# Side-chain recognition between a minibinder and a PTS EIIA domain

The target was a PTS EIIA type-2 domain-containing protein from Bacillales.

Target sequence: MEVRDVIDREAIQLDISVQSREDVLQRMAGQLEASGVLKDKEAYLEAVRAREEQGTTAIGFDVAIPHGKSEGVARSAVAFARLPESIDWSGSGDEARLIFLIAVPKEQAGNEHLQILAALSRKLMHEDFREKLSSAGSPEEVLQALDA

Starting minibinder: RDRDRDRDRVRSATVYIEDDDGRRWRRDVDDLDDLEDPRDVLRDAAREFFRRRGLDRDKRILLLDVDYDVGEGYMAVQNRATGREYEFELYYN

Predicted complex (target, then binder):
């Protein structure tokens, strides 16, 4: 499976001005709701917060991968946001400015949740991929980086 | 006789390991009971993998996630002693 298959241009928001993890999640989930991915945004965000409480999704490298499997999700999707400045994602000093939000329906058979997470993590382990995200001038450039 | 089927459900799992150069390993894990947390299965697999290679020091778990509905898990680990990054994927058989 490819991450490009589950991320739309509209789900890419570059240099958004936010001050907290909650603001980032609200902005990114708001877009997913507007595009029809979320049928219950609040249920989805509760799943994301519950997952984050089990251990931060800040993976280092200034990246976080918040995610949730929820009945509030109509179809699998990924959103991306870049922040102009890193924020404390974990509340304990784990910073992030490149944010991938993953939404997966709860009733799905199979392992799509972990497939998306693994595919994205593989790309994010490479410095050249992270640099392309950091320097992207448009959503199209982000999509091109995911295609590579 | 149907009750005997529940007693025979000793779980086994496979952990697939890949490093940031694409090198791959496989670890079969047998005799798992139903109460064992998949997160601990992944942590134990990583501990043993690095111990066998003399790299058990300076590990950092970057991400650890389990899908309890399908019995699968994912863990990304950085070995700080070598700078290498590894992915561990857990699948129950």
């Amino acid at each position: 499976m490819e991450v490009r298959d589950v991320i739309d241009r509209e789900a890419i928001q570059l240099d958004i001005s936010v001050q907290s993890r909650e603001d980032v999640l609200q902005r990114m989930a708001g877009q997913l709701e507007a595009s029809g991915v979320l049928k219950d945004k609040e249920a989805y965000l509760e799943a994301v917060r519950a997952r984050e409480e089990q251990g931060t999704t800040a993976i280092g490298f200034d990246v976080a991968i918040p995610h949730g499997k929820s009945e509030g999700v109509a179809r699998s999707a990924v959103a991306f946001a870049r922040l102009p400045e890193s924020i404390d994602w974990s509340g304990s000093g784990d910073e992030a400015r490149l944010i991938f939000l993953i939404a997966v329906p709860k009733e799905q058979a199979g392992n799509e949740h972990l497939q998306i997470l693994a595919a994205l993590s593989r790309k994010l382990m490479h410095e050249d991929f992270r640099e392309k995200l950091s320097s992207a001038g448009s959503p199209e450039e982000v999509l091109q980086a995911l295609d590579a | 006789r149907d009750r005997d089927r529940d007693r025979d459900r000793v779980r086994s799992a496979t952990v697939y390991i890949e490093d940031d150069d694409g090198r791959r390993w496989r670890r079969d894990v047998d005799d798992l009971d139903d109460l064992e947390d998949p997160r601990d299965v992944l942590r134990d697999a990583a501990r043993e993998f690095f111990r066998r290679r003399g790299l058990d020091r300076d590990k950092r778990i970057l991400l650890l996630d389990v899908d309890y509905d399908v019995g699968e898990g994912y863990m990304a680990v950085q070995n700080r002693a070598t700078g290498r990054e590894y992915e561990f994927e857990l699948y129950y058989n």

All structures and binding changes were computed rather than measured, with each outcome reflecting how a structure prediction model scored the variant's interface.

## A loop away from the interface

The first design carried R9K, in a binder loop where arginine made no steady contact with the target. Predicted affinity was essentially unchanged, and the starting binder remained the parent sequence. Lysine found no partner either, so this exchange of positive side chains probably mattered little to the interface.

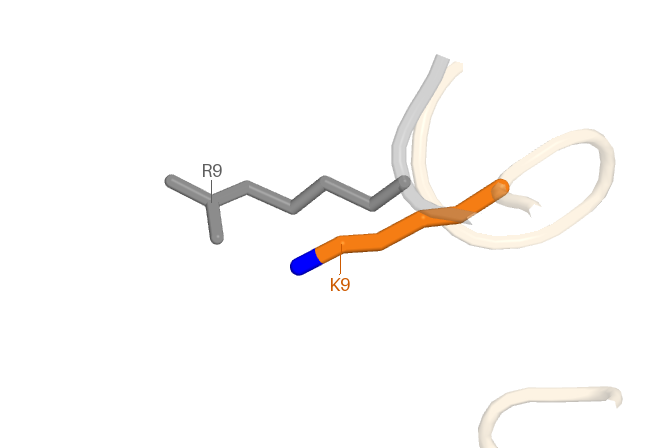
R9K is overlaid in the new pose, with the old side chain gray and the new orange; target residues, blue in close-ups, are too distant to appear. Only one of the repeated predictions is pictured each time, with dashes for its possible hydrogen bonds; some don't hold up in repeat predictions, and the text doesn't count them.

## The third strand

D65S altered a binder aspartate that formed a salt bridge with target R51, hydrogen-bonded to H67, and lay against both and L117. The result was a large predicted loss, and D65 stayed. The serine variant could not be placed on the target with confidence, leaving it unclear which property of aspartate was missed.

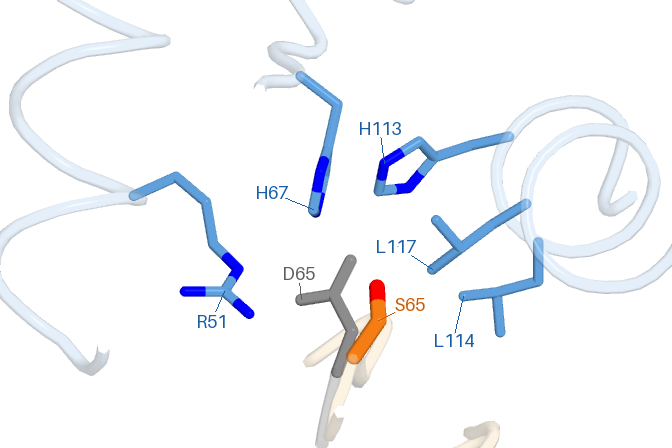
D65S is superimposed on the parent's pose, beside target R51, H67, H113, L114 and L117.

On the same strand, L63Y replaced a leucine that rested on target I59 and L117. This design underperformed in silico and was set aside. Its pose was also uncertain, though a larger, more polar ring may have been a poor match for these aliphatic side chains.

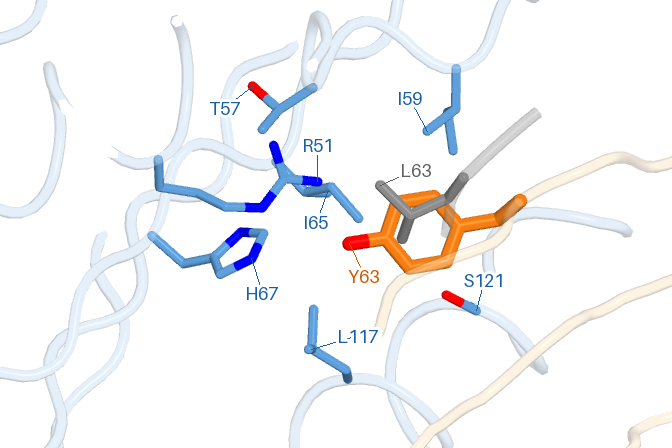
L63Y is shown among target residues including T57, I59, I65 and L117.

The next design, L62M, changed a leucine that only grazed target A58, I59 and F61. It was level with the parent sequence by the score, so leucine was retained. Methionine reached target F61 and M125, suggesting that another flexible hydrophobic side chain could fit here without offering an advantage.

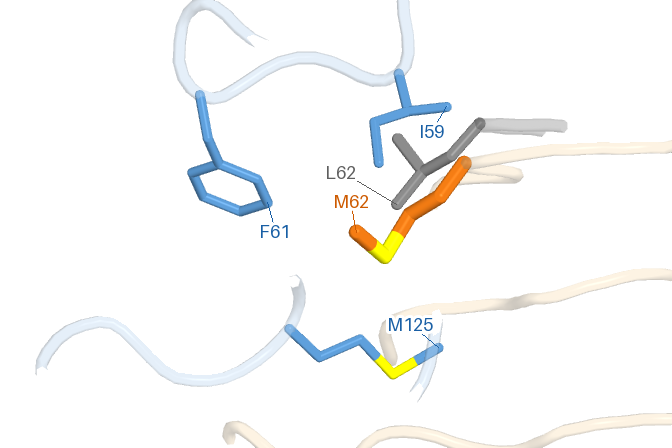
L62M appears with target I59, F61 and M125.

## The surface around target M125

In the binder's fifth strand, E85S replaced a glutamate lying against target M125. Predicted affinity rose, and the design became the parent sequence. Serine still touched M125 and added no partner, so the benefit may have come from removing a charge beside a hydrophobic side chain.

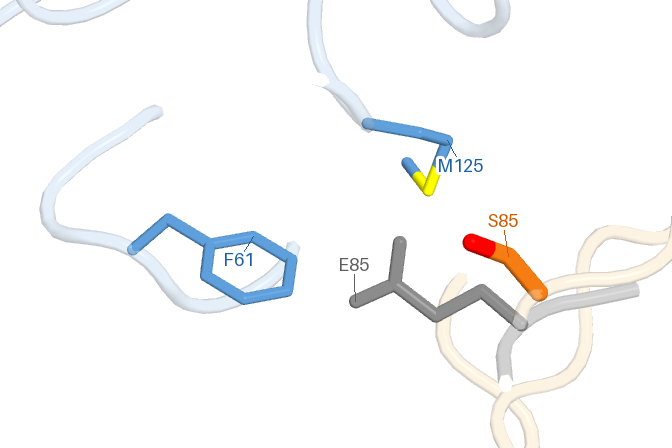
E85S is shown next to target F61 and M125.

A76L enlarged a fourth-strand alanine that had no consistent contact with the target. The design was superior by the score, and L76 was carried forward with S85. Leucine extended to target M125, while binder L63 gained contact with target T57. The longer side chain probably filled hydrophobic space that alanine could not reach.

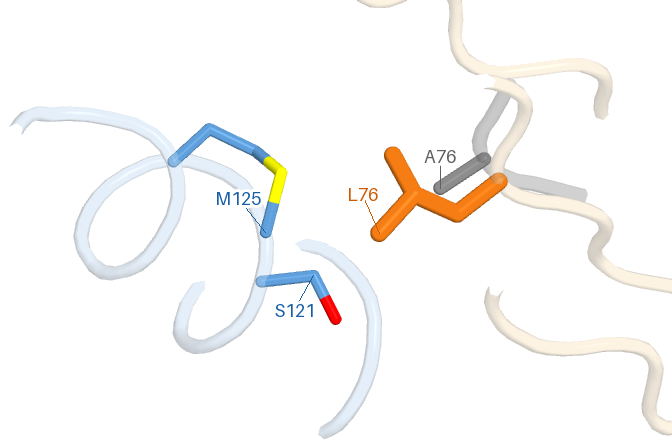
A76L appears with target S121 and M125.

Binder L62, which by now also leaned on target M125, was next given the substitution L62Y. Predicted affinity fell sharply, and the change was discarded. Tyrosine lay against target I59, G60 and F61 instead of M125, and binder E72 lost its packing against target N111. The rigid ring may have been unable to occupy the space that suited leucine.

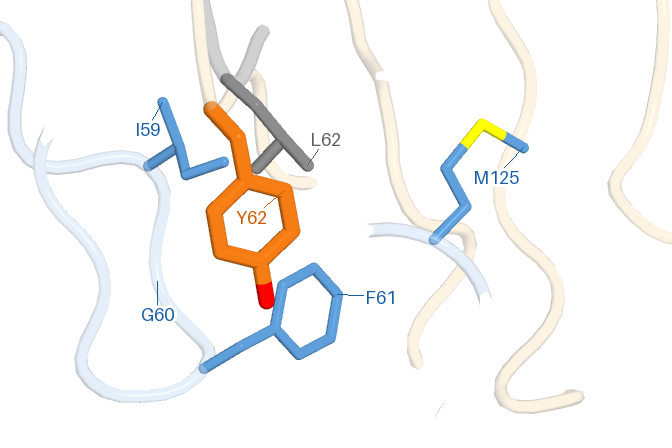
L62Y is drawn with target I59, G60, F61 and M125.

## The salt bridges to target R122 and R51

E87W replaced a fifth-strand glutamate that lay along target R122 and paired with its charge. This design was far inferior by the score and was not kept. Tryptophan touched target A118, S121, R122 and M125, but the binder shifted: its L63 left target T57 and I59, and its D65 lost the salt bridge to R51. New contacts, including binder Y74 with target L114, apparently could not offset the lost pairing with R122 and the disturbed third strand.

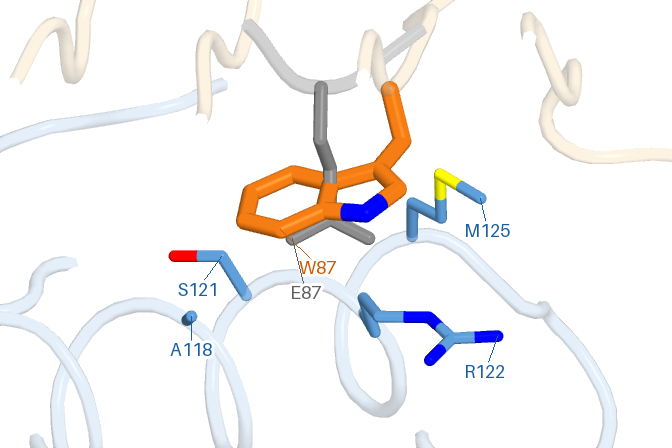
E87W is shown against target A118, S121, R122 and M125.

D65N put a neutral amide in place of the aspartate that engaged target R51, H67 and L117. The substitution was expected to hurt greatly, so the parent sequence stood. Asparagine hydrogen-bonded to R51 and H67 and stayed against H67 and L117, while the backbone of binder L64 regained a hydrogen bond to R51. The salt bridge and packing with R51 were gone, but the contacts did not establish why the penalty was so large.

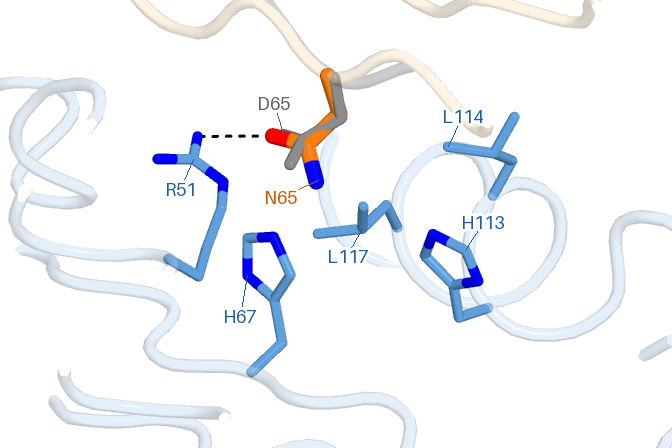
D65N appears among target R51, H67, H113, L114 and L117.

## The edge at target F61, M125 and H126

S85W placed a large aromatic side chain where the binder's serine touched target M125. It brought a predicted gain and entered the parent sequence. Tryptophan covered both M125 and H126, although binder L63 lost contact with target T57. The broad indole ring probably buried more of this surface than serine could.

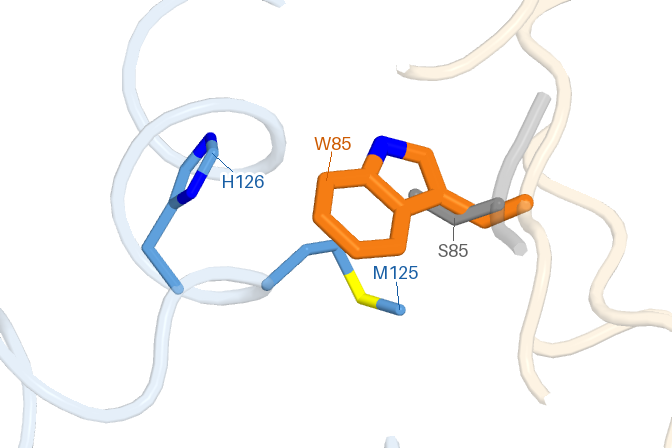
S85W is drawn beside target M125 and H126.

With W85 present, L62Y was tried again, replacing the leucine that still rested on target M125. The design underperformed badly in silico, and leucine stayed. Tyrosine touched only target I59. Binder L76 lost M125, and binder W85 exchanged target H126 for F61, suggesting that a ring at position 62 disrupted the neighboring hydrophobic cluster.

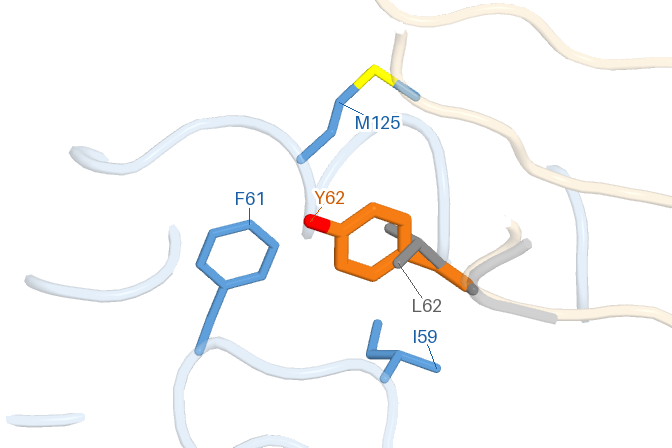
L62Y is shown with target I59, F61 and M125.

W85E restored the original glutamate in place of the tryptophan spanning target M125 and H126. Predicted affinity fell, and W85 was retained. Glutamate touched F61 and M125 but not H126, and binder L62 lost its contact with M125. Taken together, the designs at position 85 suggested that charge was unwelcome there and a broad nonpolar surface useful.

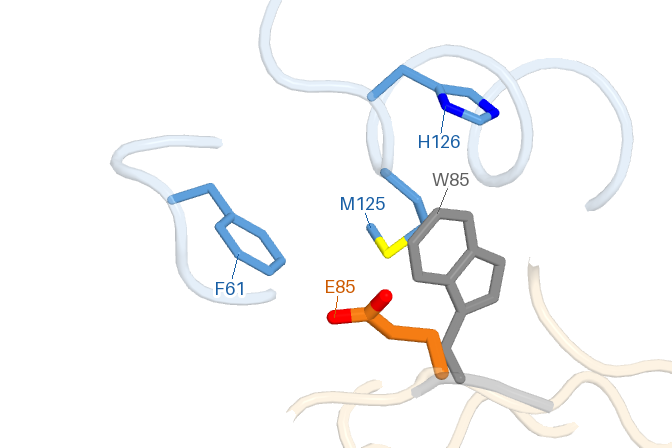
W85E appears with target F61, M125 and H126.

## The region around target H67, K69 and L114

D65T introduced a branched, neutral side chain in place of the aspartate that paired with target R51 and contacted H67 and L117. This design outperformed the parent sequence in silico and replaced it. Threonine hydrogen-bonded to R51 and H67 and nestled against target L114 and L117. Binder L63 recovered target T57, and the L64 backbone bonded to R51.

The salt bridge was therefore dispensable in this background. Threonine's methyl group and preference for strands may have supplied packing and rigidity that serine and asparagine lacked, although those residues had been tried before W85 was present.

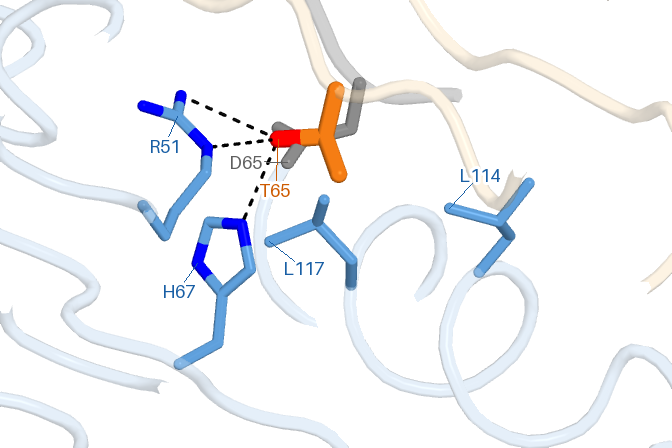
D65T is shown among target R51, H67, L114 and L117.

In the fourth strand, G73F added a ring where glycine only brushed target L114. A large predicted loss followed, and glycine was kept. Phenylalanine made no steady target contact. Binder T65 and D67 lost L114 as Y74 gained it, and binder E89 lost a salt bridge to target R122. The added bulk probably rearranged its neighbors while contributing nothing itself.

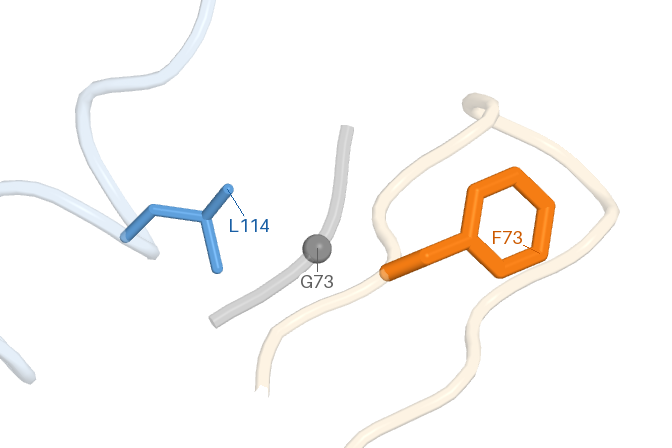
G73F is drawn near target L114.

D69E lengthened a binder loop aspartate that formed a salt bridge with target K69. The score hardly moved, and the substitution was not adopted. Glutamate paired with both K69 and target K106. The extra attraction may have been offset by the cost of desolvating and ordering flexible side chains.

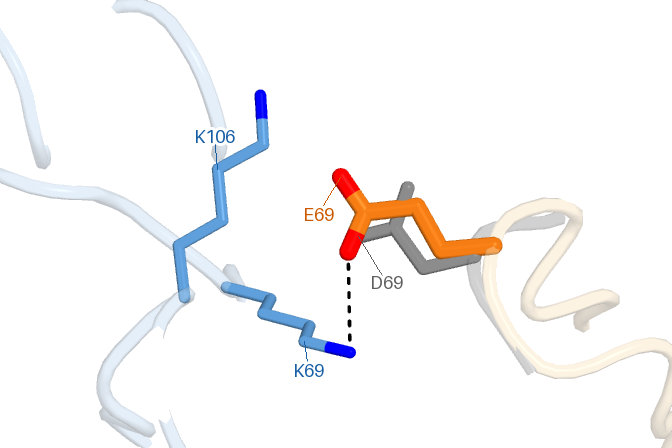
D69E appears with target K69 and K106.

## Between target I59 and M125

L62Q put a polar amide in place of the binder leucine that now touched both I59 and M125 of the target. Predicted affinity dropped steeply, and the parent sequence was retained. Glutamine had no steady partner, and the pose moved: binder L63 lost target T57, I59 and L117, while binder L64 met M125 and binder D67 paired with R51. Given the results with methionine and tyrosine, position 62 seemed to need a hydrophobic side chain without a bulky ring.

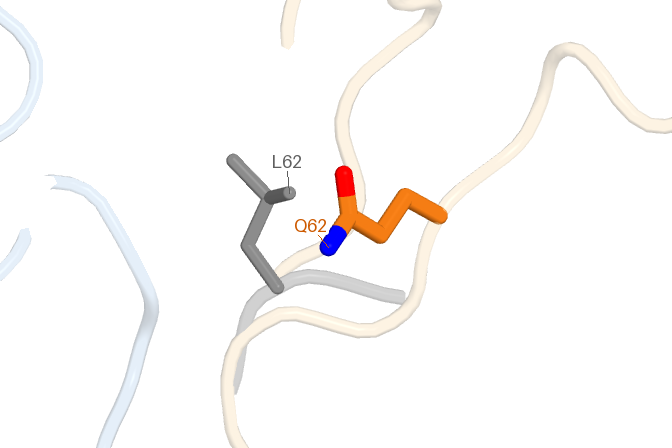
L62Q is overlaid in the new pose, with no target residue near enough to be drawn.

## The assembled interface

The best design combined D65T, A76L and E85W, the last reached by way of serine. It was far superior to the starting binder by the score, and its interface was predicted with confidence.

Final sequence: RDRDRDRDRVRSATVYIEDDDGRRWRRDVDDLDDLEDPRDVLRDAAREFFRRRGLDRDKRILLLTVDYDVGEGYMLVQNRATGRWYEFELYYN

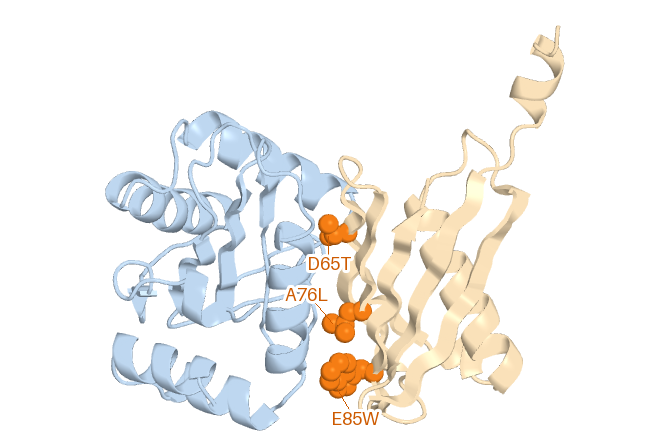
The final complex is shown with the target pale blue, the binder pale orange and the side chains that differ from the start as orange spheres.

The predictions favored a binder that surrounded target M125 with nonpolar side chains: leucine or methionine at 62, leucine at 76, and tryptophan at 85, which also reached target R122 and H126. Along the third strand, they favored leucine at 63 against target I59 and L117, and threonine at 65, which combined hydrogen bonds to R51 and H67 with hydrophobic packing. Binder Y74, never varied, lay against target L117, A118 and S121.

Acidic binder residues completed the modelled interface, with E87 and E89 pairing with target R122, D67 and D69 with K69, and E72 hydrogen-bonding to N111. The predictions disfavored the aromatic residues tried at binder positions 62, 63, 73 and 87, glutamine at 62, serine or asparagine at 65, and glutamate at 85. Added bulk was expected to help where it extended the packing around M125 while leaving the rest of the interface largely in place.